# Design review: a nanobody against a Peribacillus DUF1878 family protein

The target was a DUF1878 family protein from Peribacillus, or possibly one domain of it.

Target sequence: MNQEEKIKELEYELFLLKHAFFKLQASMAPNLKSRYYELLSHGFTEQEVSELDRFFMWVYGTKNYPTKEEMRKKMADIKNMEMEELHIASVKKILLAYQADGVFPVIDFILEDFQNVDVNTEK

Starting nanobody (VHH), numbered sequentially along the chain: EVQLVESGGGVVQPGGSLRLSCAASGFTFSDYIMYWYRQAAGIERELIASITSDGHTFYVDSVKGRFTISRDNSENTMYLQMNSLRAEDTGLYYCARDKDLKSPSSNSDLYWGQGTLVTVSS

All structures and binding effects described here were predicted by computation, and none was measured.

## CDR3 and CDR2 along the target helix

The first mutant combined D98I and S103E in the binder's CDR3. D98 had formed a salt bridge with target R54, while S103 had only grazed target W58. Per the model, the pair probably lowered affinity sharply, and the starting design remained the current lead. The mutant could not be placed reliably on the target. Isoleucine cannot pair with arginine's charge, so the lost salt bridge was a plausible cause, although S103E may have contributed.

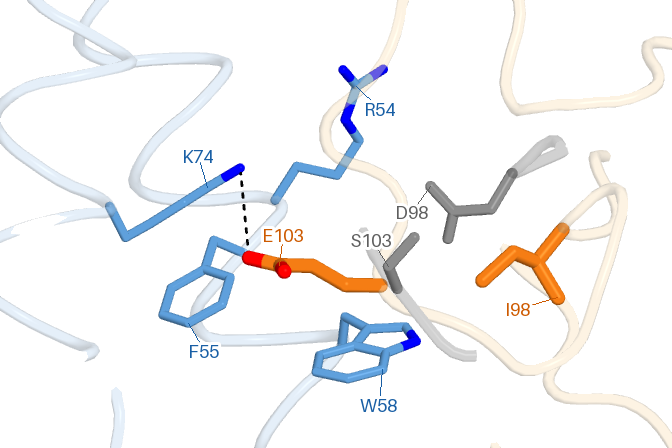
Binder replacements S103E and D98I near target R54, F55, W58 and K74, with old side chains in gray, new ones in orange and target residues in blue. The close-ups each come from a single predicted structure, whose polar contacts are dashed; some don't hold up in repeat predictions, and the text doesn't count them.

Next came T52I and F58V in CDR2. T52 had rested against target Y60 and G61, and the F58 ring against target D53, M57, V103 and F104. This variant showed poorer predicted binding and was dropped. Its position on the target was uncertain, but valine was probably too short to cover the largely nonpolar patch under the ring.

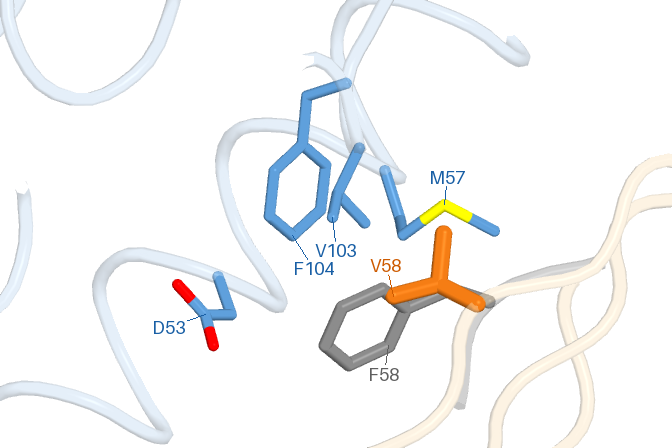
F58V beside target D53, M57, V103 and F104.

H56N and S103T replaced a CDR2 histidine lying against target M57 and Y60 and the CDR3 serine at the edge of target W58. With both installed, the nanobody was predicted to be a superior binder, and it became the current lead. N56 stayed against target Y60 and added a hydrogen bond to it, while T103 remained marginal. The new bond may explain the gain, but neither replacement was tested alone.

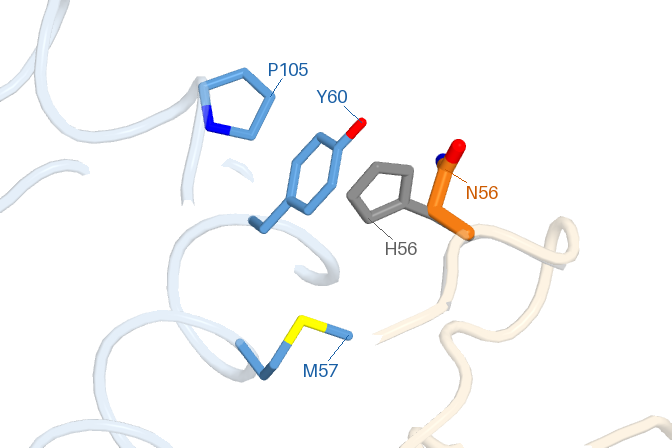
H56N with target M57, Y60 and P105.

## The surface around target M57, W58 and G61

I33A in CDR1 was paired with N107E in CDR3. I33 had contacted target W58 and G61, and N107 had made a backbone hydrogen bond to target E51 and a hydrogen bond to target R54. According to the model, affinity probably fell steeply, so the current lead was kept. No dependable binding arrangement emerged. Alanine would have removed nonpolar contact, and glutamate may have been repelled by target E51.

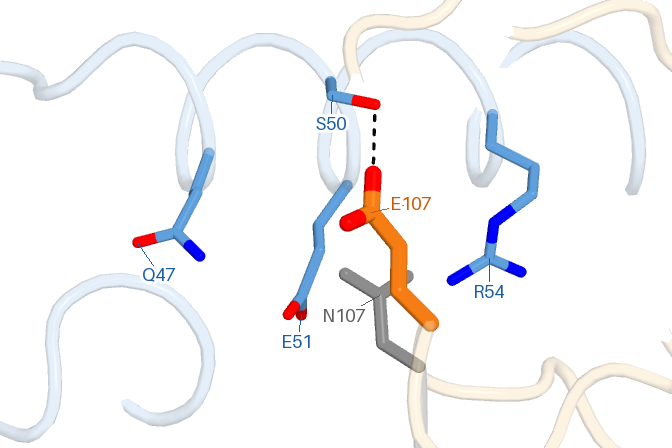
N107E among target Q47, S50, E51 and R54.

The following mutant carried S50D and N56S, both in CDR2. Binder S50 had sat against target M57, and N56 had touched and hydrogen-bonded to target Y60. The variant showed much poorer computed binding and was set aside. The model found no convincing placement for it. Burying a carboxylate beside methionine would be costly, and serine may have been too short to reach the tyrosine.

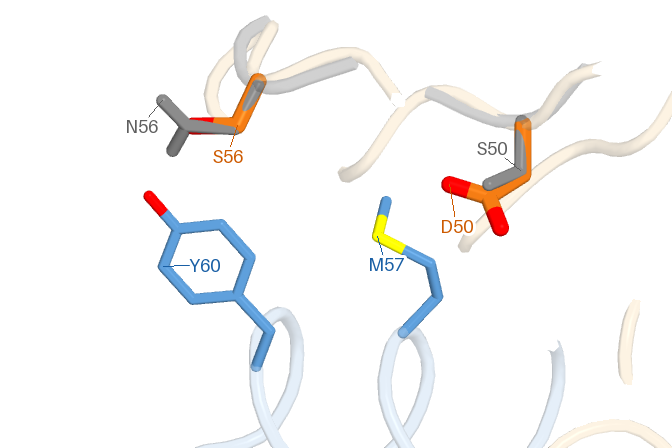
N56S and S50D near target M57 and Y60, with the mutant superimposed on the earlier design's pose.

I33A was then combined with F58V, shortening the side chain that met target W58 and G61 and the one that covered target D53, M57, V103 and F104. With these installed, the nanobody was expected to be a far inferior binder, and neither was retained. Its contacts could not be assigned with confidence. Trimming both hydrophobic residues probably gave up too much buried surface.

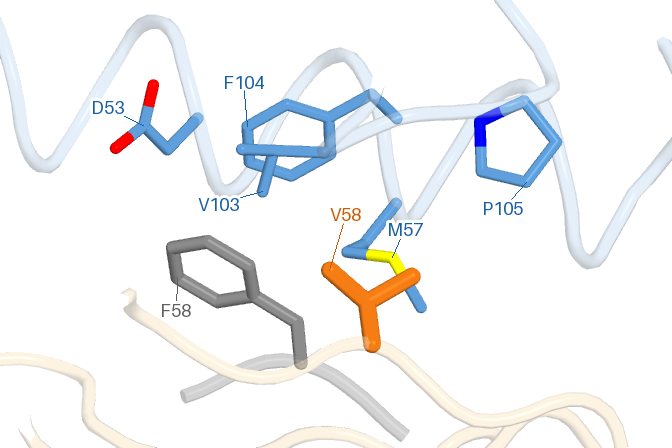
F58V facing target D53, M57, V103, F104 and P105.

## Target R54, F55 and their surroundings

D98L and P104I altered the CDR3 aspartate paired with target R54 and the proline nestled against target F55, W58 and K74. The model pointed to a large drop in affinity, leaving the current lead in place. The complex was too uncertain to interpret. Like isoleucine earlier, leucine at position 98 could not form the salt bridge, and removing the proline may also have loosened the loop.

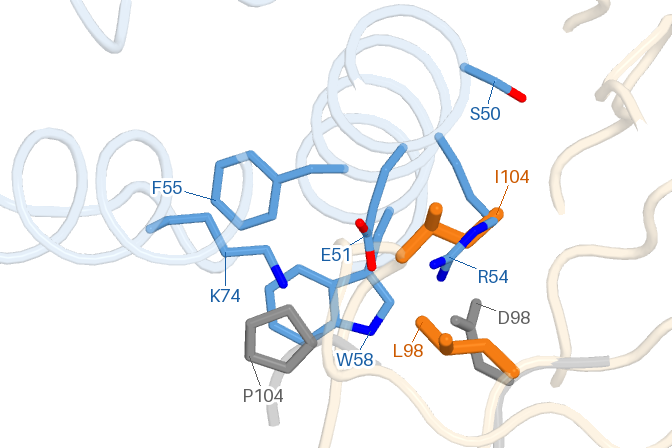
P104I and D98L overlaid on the earlier design's pose, near target R54, F55, W58 and K74.

Y35V and S50R changed a CDR1 tyrosine that lay against target R54 and the CDR2 serine next to target M57. This mutant showed far weaker predicted binding and was discarded. It had no well-defined docking position. Valine would offer target R54 less surface than an aromatic ring, while the new arginine may have brought unwelcome bulk and positive charge into the same region.

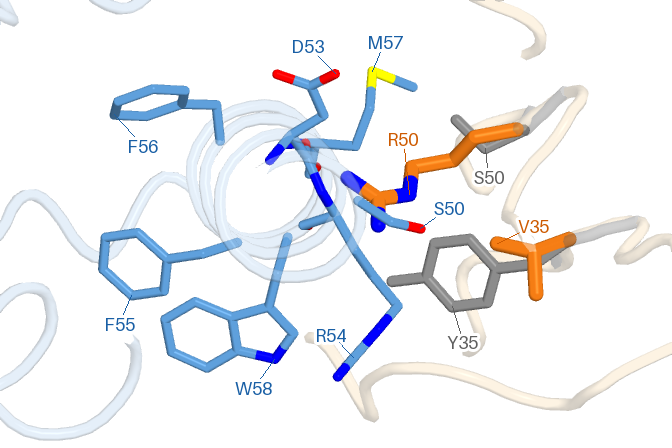
S50R and Y35V placed on the earlier design's pose, with target D53, R54, M57 and W58 among the residues drawn.

N56F and S105W introduced aromatic side chains into CDR2 and CDR3. N56 had hydrogen-bonded to target Y60, and S105 had made a backbone hydrogen bond to target R54. With both in place, the nanobody was modelled as a roughly equivalent binder, and the current lead stood. F56 contacted target M57, Y60 and P105, and W105 reached target F55, P66 and E70. Elsewhere, binder T52 lost contact with target G61, binder P104 left target F55, and binder N107 lost its hydrogen bond to target R54. The added surface seemed to be offset by what it displaced.

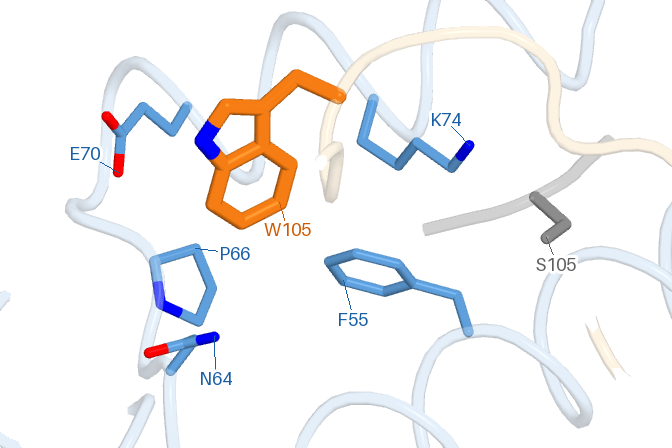
S105W near target F55, N64, P66, E70 and K74, with the old binder superimposed on the new pose.

## Contacts with target R54 through G61

S50V and I51F changed adjacent CDR2 residues. Binder S50 had leaned on target M57, which I51 had only brushed. Per the model, the pair probably cost a great deal of affinity, and it was not carried forward. No trustworthy complex was obtained. Both side chains grew, so crowding near the methionine or distortion of the CDR2 strand was possible.

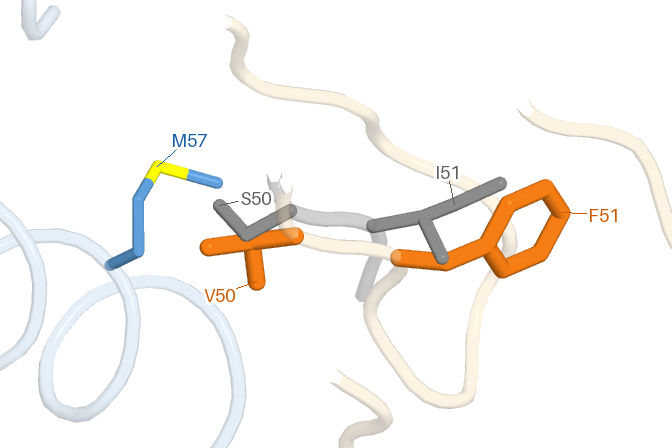
S50V and I51F next to target M57.

T57W in CDR2 came with L110R in CDR3. T57 had made only glancing contact with target M57, whereas L110 had lain against target R54. The variant showed much worse computed binding, and the current lead was unchanged. Its orientation on the target was unresolved. An arginine beside target R54 would invite charge repulsion, though the bulky tryptophan could also have interfered.

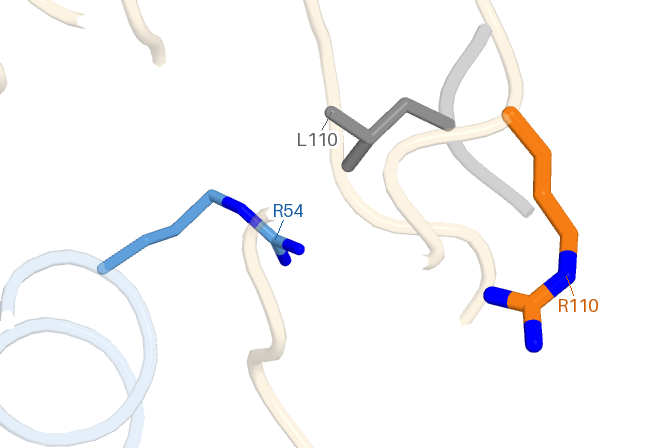
L110R beside target R54, with the mutant overlaid on the earlier design's pose.

The single replacement I33V removed one carbon from the CDR1 side chain touching target W58 and G61. With I33V installed, the nanobody was predicted to be a far superior binder. It became the current lead, retaining H56N and S103T. V33 now met target M57 and G61, and binder D100 gained a backbone hydrogen bond to target W58. Valine may have let CDR3 settle closer while preserving nonpolar contact that alanine could not supply.

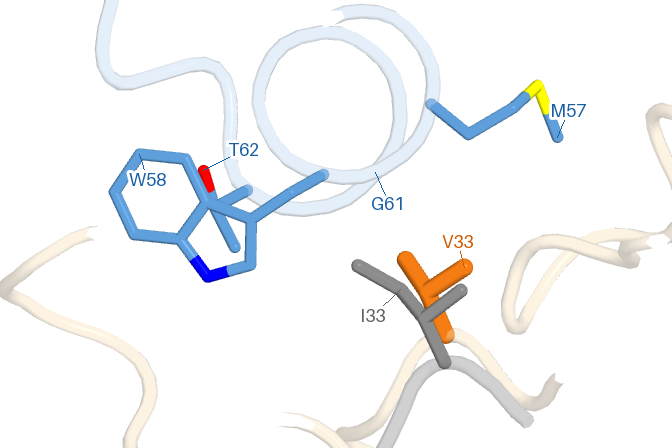
I33V among target M57, W58, G61 and T62.

S50L, also made alone, enlarged the binder serine against target M57. The model indicated that it probably reduced affinity severely, so serine was kept. L50 still touched the methionine, but the binder shifted. V33 traded target M57 and G61 for target W58, and framework L47 lost its backbone hydrogen bond to target S50. New hydrogen bonds from binder Y35 to target R54 and from binder N56 to the backbone of target G61 did not compensate. Leucine suits methionine chemically, but there was apparently too little room for it.

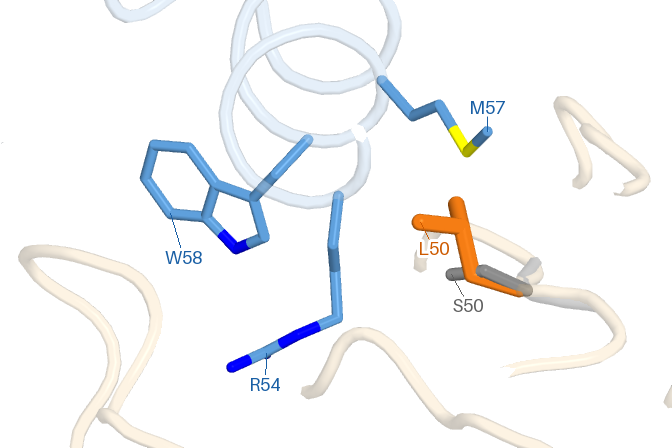
S50L with target R54, M57 and W58, the old binder being overlaid on the new pose.

V33S and F58I replaced the valine against target M57 and G61 and the ring over target D53, M57, V103 and F104. This mutant showed far poorer predicted binding and was dropped. The model could not settle on how it docked. Serine probably weakened a nonpolar contact, and isoleucine, like valine before it, lacked the broad face of phenylalanine. Their separate effects were unknown.

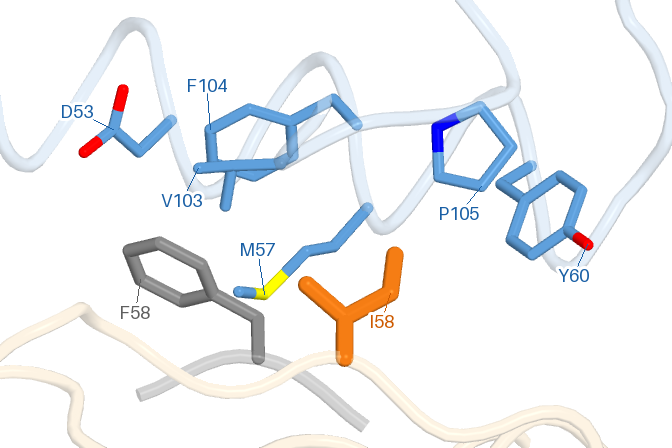
F58I surrounded by target D53, M57, Y60, V103, F104 and P105.

S50A and L110K revisited the binder serine beside target M57 and the leucine beside target R54. With these installed, the nanobody was expected to be a much inferior binder, and the current lead stayed. No reliable contacts could be read. Lysine, like arginine at this position, may have repelled target R54. Alanine was unlikely to cause crowding, but losing the serine hydroxyl might also have mattered.

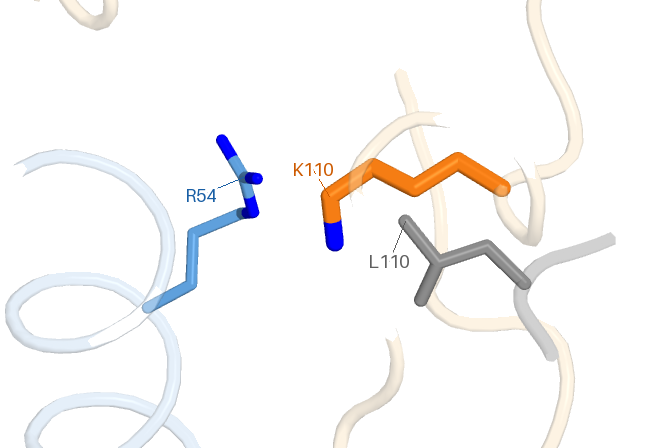
L110K alongside target R54.

T52I was combined with D98E. T52 had contacted target Y60 and G61, while D98 had paired with target R54 and touched target W58. Per the model, the replacements probably lowered affinity, and they were not adopted. Both new residues kept those contacts, including the salt bridge, although framework L47 lost its contact with target D53. So small a change did not clearly explain the result.

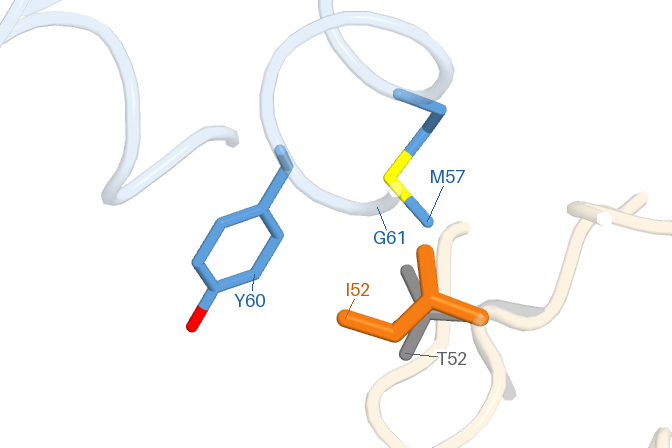
T52I near target M57, Y60 and G61.

## The interface as a whole

The best design overall carried I33V, H56N and S103T. It was predicted to bind far better than the starting nanobody, with moderate confidence in the modelled interface.

Final sequence: EVQLVESGGGVVQPGGSLRLSCAASGFTFSDYVMYWYRQAAGIERELIASITSDGNTFYVDSVKGRFTISRDNSENTMYLQMNSLRAEDTGLYYCARDKDLKTPSSNSDLYWGQGTLVTVSS

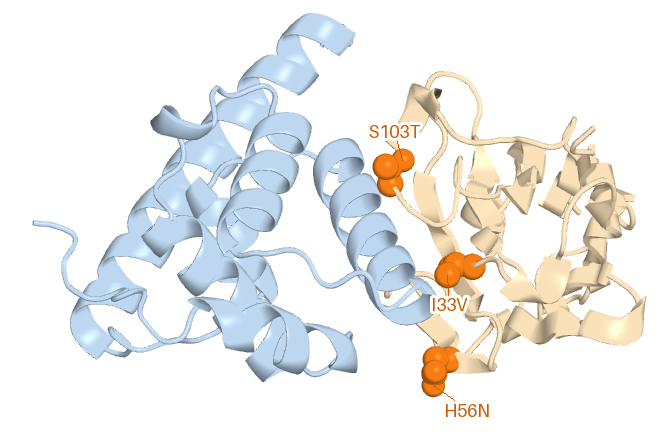
The whole final complex, with the target in pale blue, the binder in pale orange and the side chains changed by I33V, H56N and S103T as orange spheres.

The predictions favored a binder that enclosed target R54. Binder D98 supplied the opposite charge, Y35, L47 and L110 supplied packing, and Y37, S105 and N107 supplied hydrogen bonds. Nearby, binder P104 covered target F55 and W58. The framework extended the interface through hydrogen bonds from binder R45, L47 and D61 to target Q47, S50 and Y36, respectively.

Around target M57, Y60 and G61, the predictions favored a close fit in size. The clearest evidence came from single replacements, with valine preferred over isoleucine at binder position 33 and serine over leucine at position 50. Paired replacements suggested, less firmly, keeping an aromatic ring at 58 and threonine at 52. Position 56 appeared more flexible, with asparagine in the best design and phenylalanine tolerated alongside S105W.

The changes to avoid, on these predictions, were added bulk or charge at binder position 50, uncharged hydrophobic residues at 98, positive charge at 110, and anything smaller than valine at 33. Apart from S50L, each of those warnings rested on mutants that also carried another replacement.